The target is a nuclear transport factor 2 family protein from Terriglobales, possibly a single domain of it, and the binder is a 67-residue minibinder.

Target sequence: MTKWIVALFSCAALWAAQPSAKDRQEVLAAMDAWKQATMNRDGAALQKLLHEDLTYSHSDGRTETKADVLKVVTTGKTIVEGIDFGETTVRVYGTTALVKGVVDFRNNAGGNKTTAHLNVLHVWLKGPGGWQMVGRQSTRLTP

Starting binder: SKLSPAEEKRYRYRLKNLQGYLGIREEAERTGDFDPKDFGEDYEPEDVPPPEVLRQMIEKLEAKLAQ

This is the structural model for those sequences.
């Protein structure tokens, strides 16, 4: 007679994605603000939208800090001319949100244009000043 | 062309990217300033070959698109 009692109690039900129209709207607005700040090279806006603990990982395995991202976006040779999301999902778990989507980054480096086709995960944290990106991971897709 | 519409779209997409990478790679060789971030988020630095190899890749795609 097997006497194993597995007490699997999911406190995760308290953290399951609970629909909140306001939180979803705020996360989507933060995502749009991040897209605009990146394309406009707006360091002040990025300073507000990026969490101090940010890890921003690229499809080549490089990971950038908040300071690295600010430097690259504001002073780098490559200008991001477009950030075009296709299918996306937003899941909110209390003060944490996951944004998952397929995106095209349209880049311009000194007149040399390229496009990155990526599957990305963004992690946002809600703080006193609003939602801030604390993590990003990407995987390269073939179009 | 003997390519399907989907294949043609993929090859034209890749051709435009290779042309962009060639320009970036040539500038980097001219200036000595080799920065992987100039190749965008999805291109691995070790996957950016010398300009002659990029030209060969471009020529092969152009030939496929011309069929």
């Amino acid at each position: 007679m097997t006497k194993w009692i597995v007490a699997l109690f999911s406190c995760a039900a308290l953290w399951a994605a609970q629909p909140s129209a306001k939180d979803r709207q705020e996360v989507l607005a933060a995502m749009d603000a991040w897209k605009q700040a990146t394309m406009n090279r707006d360091g002040a806006a990025l300073q507000k939208l990026l969490h101090e603990d940010l890890t921003y990982s690229h499809s080549d395995g490089r990971t950038e800090t908040k300071a690295d991202v600010l430097k690259v976006v504001t002073t780098g040779k490559t200008i991001v001319e477009g950030i075009d999301f296709g299918e996306t999902t937003v899941r909110v778990y209390g003060t944490t949100a996951l944004v998952k989507g397929v995106v095209d980054f349209r880049n311009n480096a000194g007149g040399n244009k390229t496009t990155a086709h990526l599957n990305v995960l963004h992690v946002w944290l809600k703080g006193p000043g609003g939602w801030q990106m604390v993590g990003r991971q990407s995987t390269r897709l073939t179009p | 062309s003997k390519l399907s519409p989907a294949e043609e779209k993929r090859y034209r997409y890749r051709l435009k990217n290779l042309q962009g990478y060639l320009g970036i790679r040539e500038e980097a060789e001219r200036t000595g300033d080799f920065d992987p971030k100039d190749f965008g988020e999805d291109y691995e630095p070790e996957d950016v070959p010398p300009p002659e190899v990029l030209r060969q890749m471009i020529e092969k795609l152009e030939a496929k698109l011309a069929q």

The site consists largely of strands and loops. At the outset, the binder's first helix lies along target residues Asn112 to Thr115 and reaches Pro143, while a long, acidic binder loop meets the target's His58, Lys77, Arg136 and Arg140. All the structures here are computed, so read every effect on binding as a prediction rather than a measurement.

## Variant 1: G23R

The predicted outcome for G23R, against the starting design, is a large loss. Gly23, in the binder's first helix, just grazes target Asn112, and with arginine there the model cannot place the binder reliably. A long side chain probably has no room. The starting sequence remains our working design.

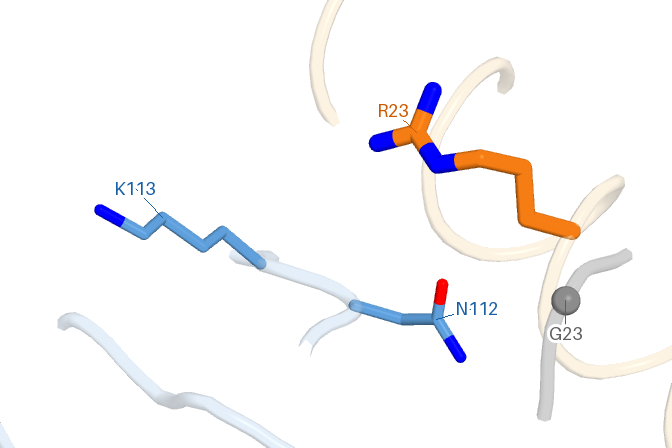
G23R near target Asn112 and Lys113, with the old side chain gray, the new one orange and target residues blue. The close-ups each come from a single predicted structure, whose polar contacts are dashed; a bond that most other predictions lack is treated as absent in the text.

## Variant 2: V48S

The V48S mutant is expected to bind more avidly than the working design. Neither side chain at this loop position makes lasting contact with the target, but other contacts shift. The binder's Asp33 and Asp38 gain backbone hydrogen bonds involving target Lys77, and its Phe39 settles against Ala109, while its Asp42 loses a bond to Arg140. Serine may let the loop sit differently. We carry V48S forward.

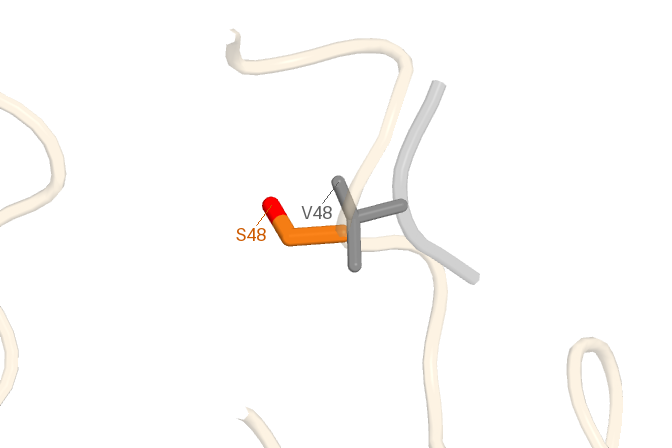
V48S, with no target residue near enough to draw.

## Variant 3: Y13N+E41L+D42Y

What Y13N+E41L+D42Y does to predicted binding is reduce it. In the helix, Tyr13 rests on target Thr115 and Pro143, whereas asparagine finds no stable partner. In the loop, Glu41 hydrogen-bonds to target Tyr56 and forms a salt bridge with Arg136; leucine offers only packing, on Tyr56 and Val69. Position 42 trades target Asn107 for Thr78, Val80 and Phe105. The lost ring and charge are both plausible causes, but we cannot separate them.

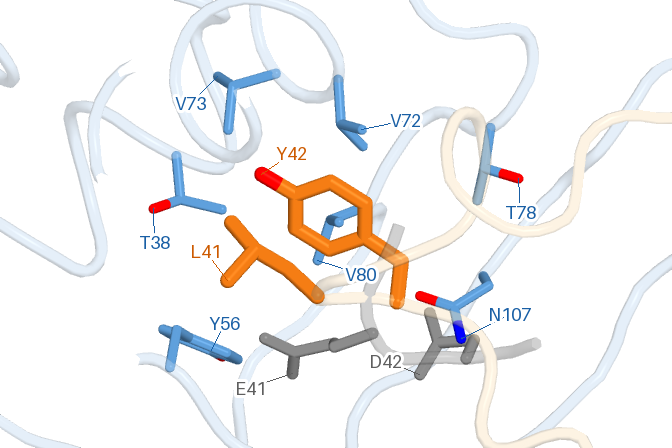
E41L and D42Y near target Tyr56, Thr78, Val80 and Asn107, with the old binder laid onto the new pose.

## Variant 4: D38A

Adding D38A should make binding weaker in the model. The loop's Asp38 lies against target Lys77, and their backbones share a hydrogen bond. Alanine only brushes Lys77 and Thr78, and binder Asp33 loses its bond to Lys77 too. Since alanine has the same backbone groups, the aspartate side chain presumably helps position the loop.

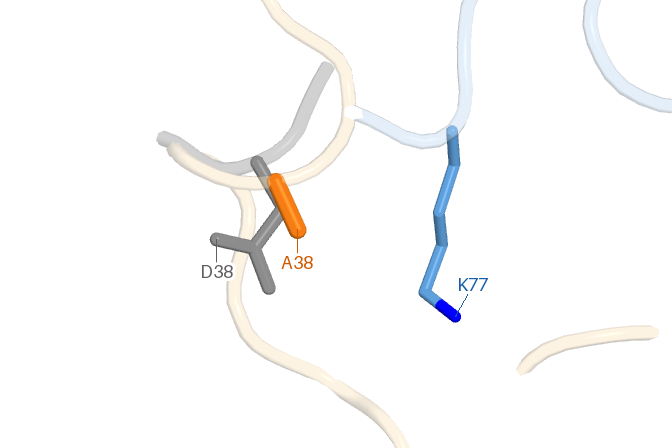
D38A beside target Lys77.

## Variant 5: F39I

Under F39I, the interface is predicted to become weaker. Phe39, next along the binder loop, packs against target Lys77 and Ala109 and bonds to Thr78 through its backbone. Isoleucine merely skims Asn107 and Thr114, and neighboring loop residues lose bonds to Lys77 and Arg62, though Asp38 gains one to Thr78. The flat ring seems to seat the loop better than a branched chain does.

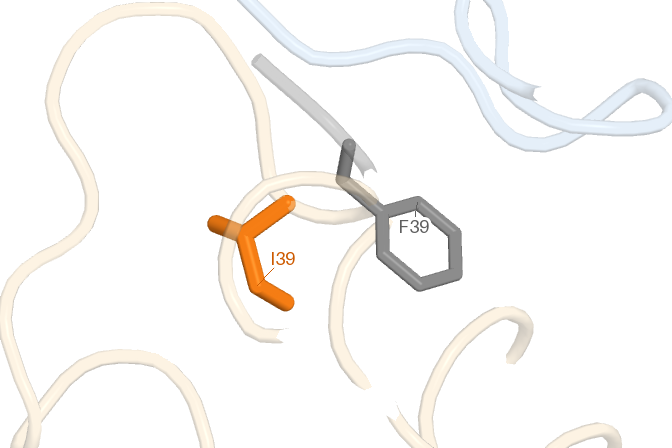
F39I, with the old binder laid onto the new pose and no target residue within drawing range.

## Variant 6: N17V

For N17V, the computed result is a heavy loss against the working design. Asn17, in the first helix, sits on target Thr114 and hydrogen-bonds to the backbone of Thr115. Valine's side chain cannot make that bond, which may be why no dependable pose emerges.

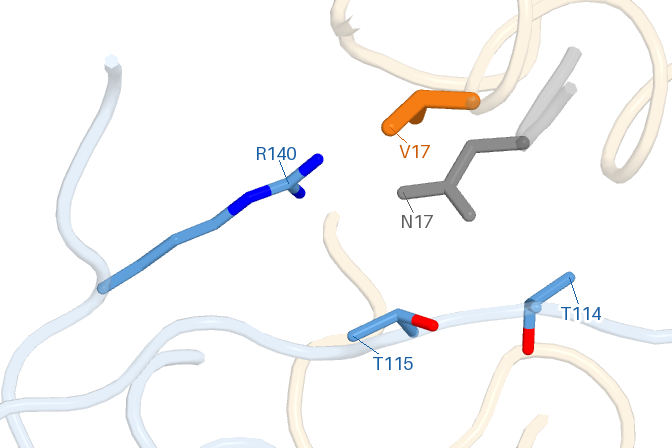
N17V near target Thr114, Thr115 and Arg140.

## Variant 7: G20Q

The G20Q mutant is expected to bind far less avidly than the working design. Gly20, a helical turn beyond Asn17, lightly touches target Asn112, Lys113 and Thr114. Glutamine leaves the binder's placement uncertain, suggesting that the helix passes too close here to fit it.

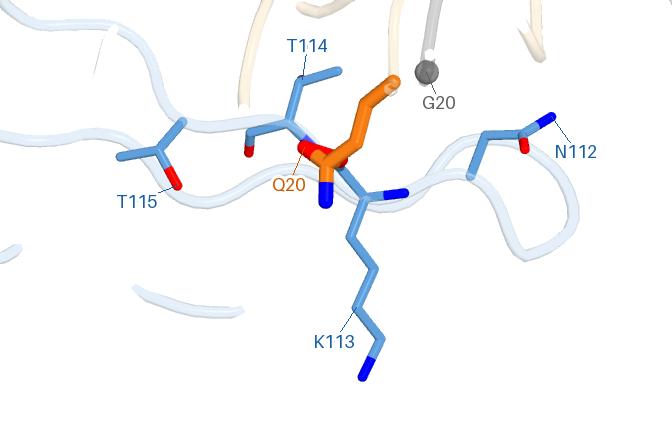
G20Q facing target Asn112 through Thr115.

## Variant 8: Y21L

Y21L sharply reduces predicted binding. The helix's Tyr21 packs against target Thr114, which leucine hardly reaches. Further away, binder Asp33 and Glu44 lose their bonds to Lys77 and Ser59. The ring may therefore support the loop's arrangement as well as covering the threonine.

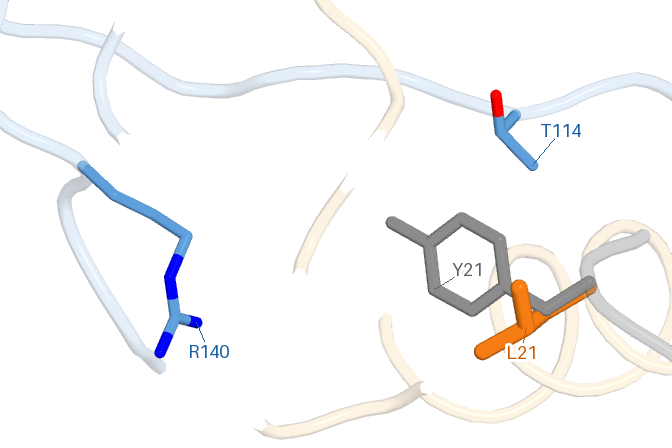
Y21L with target Thr114 and Arg140.

## Variant 9: G20W+G23H+E41M

Adding G20W+G23H+E41M is predicted to make binding much weaker. Bulky rings replace both helix glycines near target Asn112, and methionine removes the loop charge that pairs with Arg136. The model finds no convincing complex. Crowding would fit the earlier glycine variants, but no single mutation can be blamed.

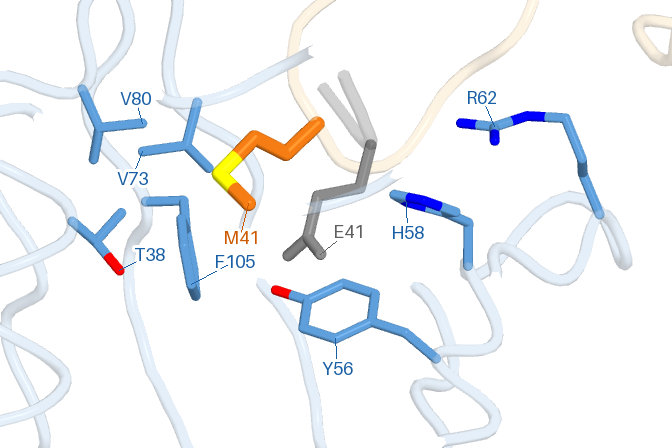
E41M among target Tyr56, His58, Arg62 and Phe105.

## Variant 10: N17E

Under N17E, the modeled interface becomes far weaker. Asparagine's amide can donate a hydrogen bond to the backbone of target Thr115, while the longer, charged glutamate can only accept one. That mismatch could explain why the binder again has no reliable position.

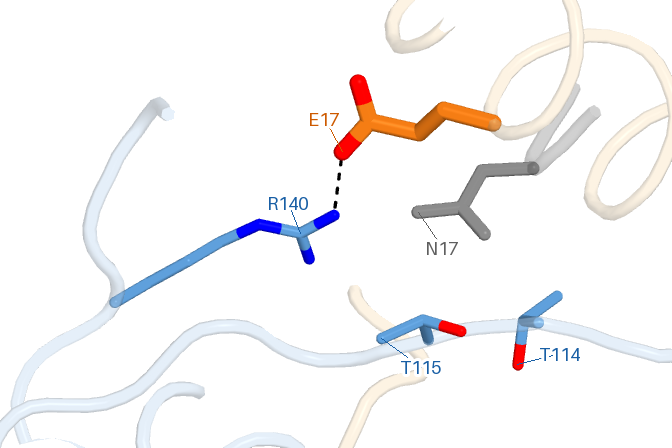
N17E near target Thr114, Thr115 and Arg140.

## Variant 11: N17Q

The predicted outcome for N17Q, compared with the working design, is a large loss. Yet glutamine keeps the bond to the target's Thr115 backbone and packs on both Thr114 and Thr115, so the contacts do not explain it. Taken with valine and glutamate, this suggests that both the length and the chemistry of asparagine matter.

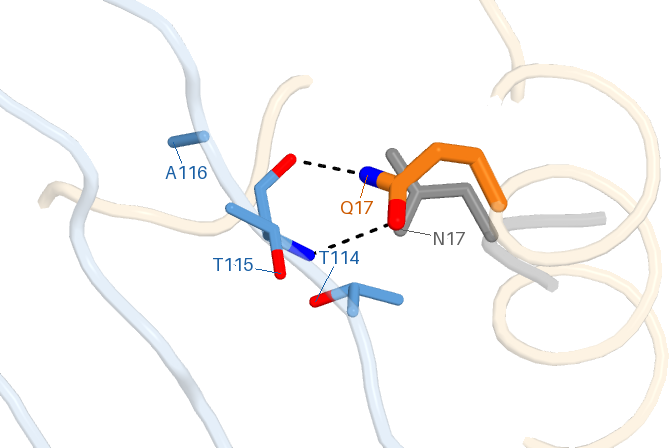
N17Q against target Thr114, Thr115 and Ala116.

## Variant 12: Y13F

The Y13F mutant should, by prediction, bind more avidly than the working design. Removing the hydroxyl from this helix residue costs its hydrogen bonds to the backbone of target Thr115 and His117. The ring stays on Thr115 and Pro143, however, and now packs against His117 as well. Some loop contacts with Lys77 and Ala109 also disappear, so the inference is that a snug ring outweighs those losses. Y13F joins V48S in the working design.

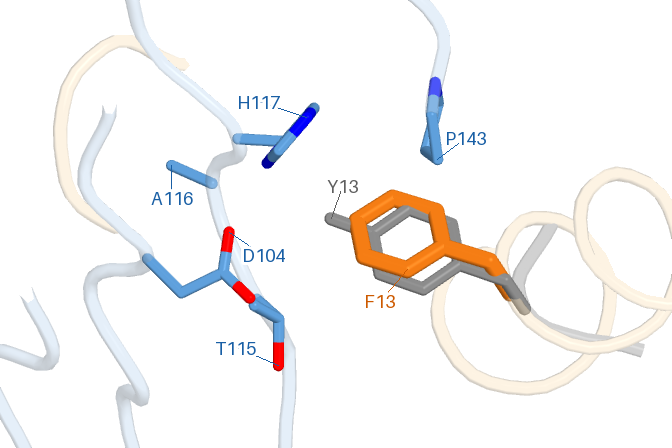
Y13F beside target Thr115, His117 and Pro143.

## Variant 13: L61A

What L61A does to predicted binding is essentially nothing. Position 61 lies in the binder's second helix, where neither leucine nor alanine engages the target consistently. We keep leucine.

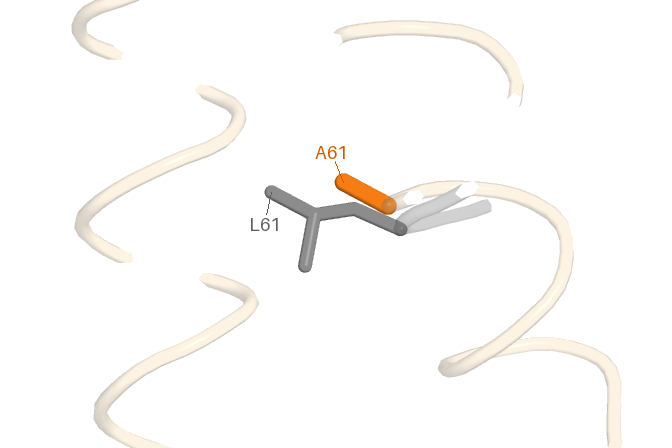
L61A, too far from the target for any of its residues to appear.

## Variant 14: G23A+D42G+E44F

Adding G23A+D42G+E44F is expected to weaken binding greatly. In the working design, the loop's Asp42 now hydrogen-bonds to target His58, Ser59, Ser138 and Arg140 and pairs with Arg136. Glycine retains only a backbone bond to Ser59. Phe44 packs on Ser59, Asp60 and Arg140 but lacks the bond that Glu44 makes to Ser59, and in the helix Ala23 presses on Asn112. Lost polar contacts or crowding could each contribute.

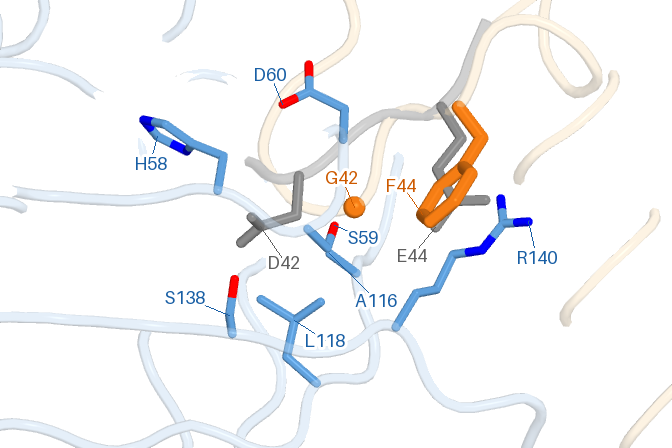
D42G and E44F near target His58, Ser59, Asp60 and Arg140.

## Variant 15: E44Q

Under E44Q, the interface is predicted to become neither stronger nor weaker. Like glutamate, glutamine at this loop position rests on target Arg140 and bonds to Ser59, now to its backbone. Binder Asp42 loses its salt bridge with Arg136 and some contact with Ser59, at no evident net cost. The charge at 44 looks dispensable here, though Glu44 stays.

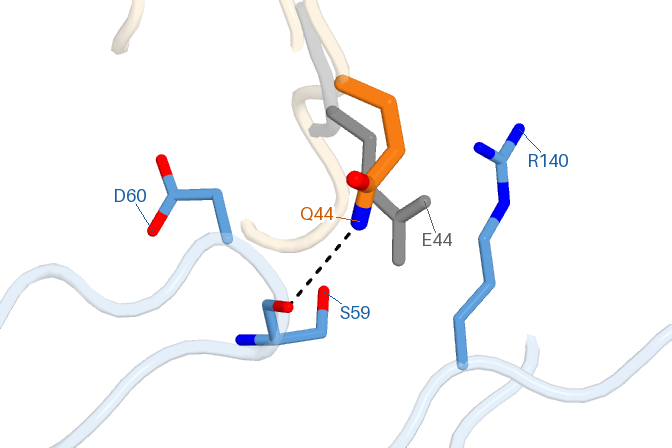
E44Q with target Ser59, Asp60 and Arg140.

## Variant 16: D42T+D47L+P49A

The computed outcome for D42T+D47L+P49A, against the working design, is a gain. All three lie in the binder loop. Thr42 leaves the aspartate's network around target His58 and Arg136 to pack on and hydrogen-bond with Thr78. Leu47 gives up a salt bridge with Arg140, and position 49 has no regular target contact before or after.

Meanwhile, binder Asp38 exchanges its salt bridge with Lys77 for a backbone hydrogen bond, and Phe39 returns to Lys77 and Thr78. The loop appears to find a better seat, though we cannot credit any one mutation. All three go forward.

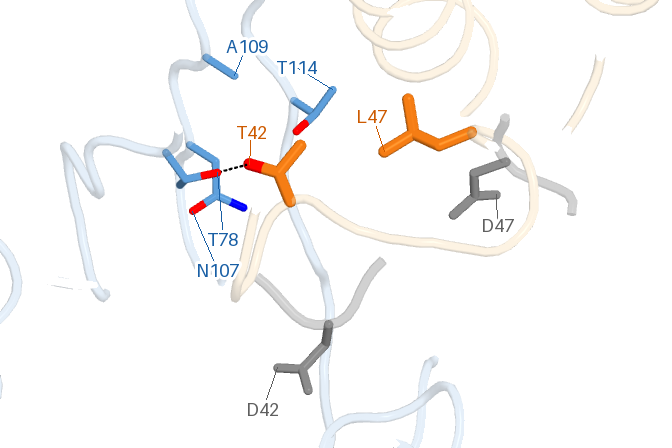
D42T and D47L with target Thr78, Asn107, Ala109 and Thr114, the old binder laid onto the new pose.

## Variant 17: I24N+E41Y+E46W

The I24N+E41Y+E46W mutant is predicted to bind far less avidly than the working design. In the helix, Asn24 gains a hydrogen bond to target Asn112 but loses isoleucine's packing on Ala109. In the loop, Tyr41 lies against His58 and Phe105 without glutamate's bonds to Tyr56, Asn107 and Arg136. Trp46 drops a salt bridge with Arg140 and finds no replacement. The loop's hold on Lys77 and Thr78 also changes. Losing both acids may matter, but the effects are entangled.

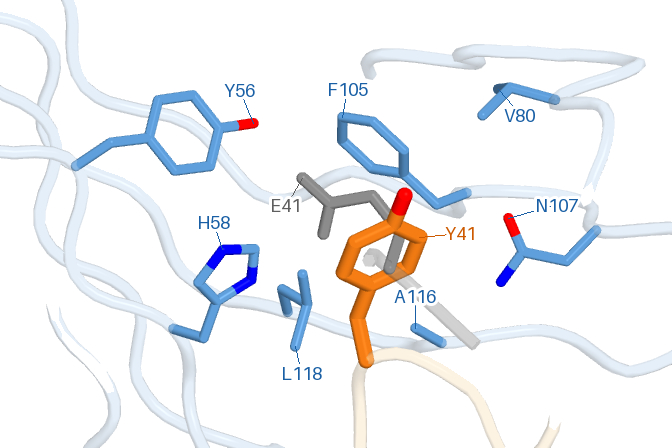
E41Y among target Tyr56, His58, Phe105 and Asn107.

## What this target wants

The best design carries Y13F+D42T+D47L+V48S+P49A. It is predicted to bind far better than the start, with a confidently modeled interface.

Final binder: SKLSPAEEKRYRFRLKNLQGYLGIREEAERTGDFDPKDFGETYEPELSAPPEVLRQMIEKLEAKLAQ

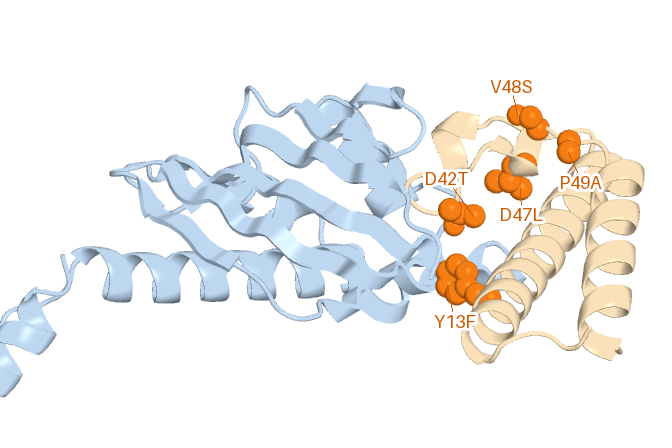
The final complex, with the target pale blue, the binder pale orange and side chains that differ from the start as orange spheres.

Along the binder's first helix, the predictions favor phenylalanine at 13 against target Thr115, His117 and Pro143, asparagine at 17 bonding to the Thr115 backbone, and tyrosine at 21 on Thr114. They favor keeping glycine at 20 and 23, where the helix runs close to the target.

In the loop, they favor Asp38 and Phe39 against target Lys77, with serine at 48 apparently helping indirectly. Glu41, reaching Tyr56 and Arg136, looks worth keeping, as do Ile24 in the helix and Glu46, although these are only ever changed in combination. Thr42 on target Thr78 is likewise supported only together with Leu47 and Ala49. Position 44 tolerates glutamine, and 61 tolerates alanine.

What the predictions advise against is adding bulk at the helix glycines, replacing Asn17 even with a close relative, or trading the rings at 21 and 39 for branched aliphatic side chains.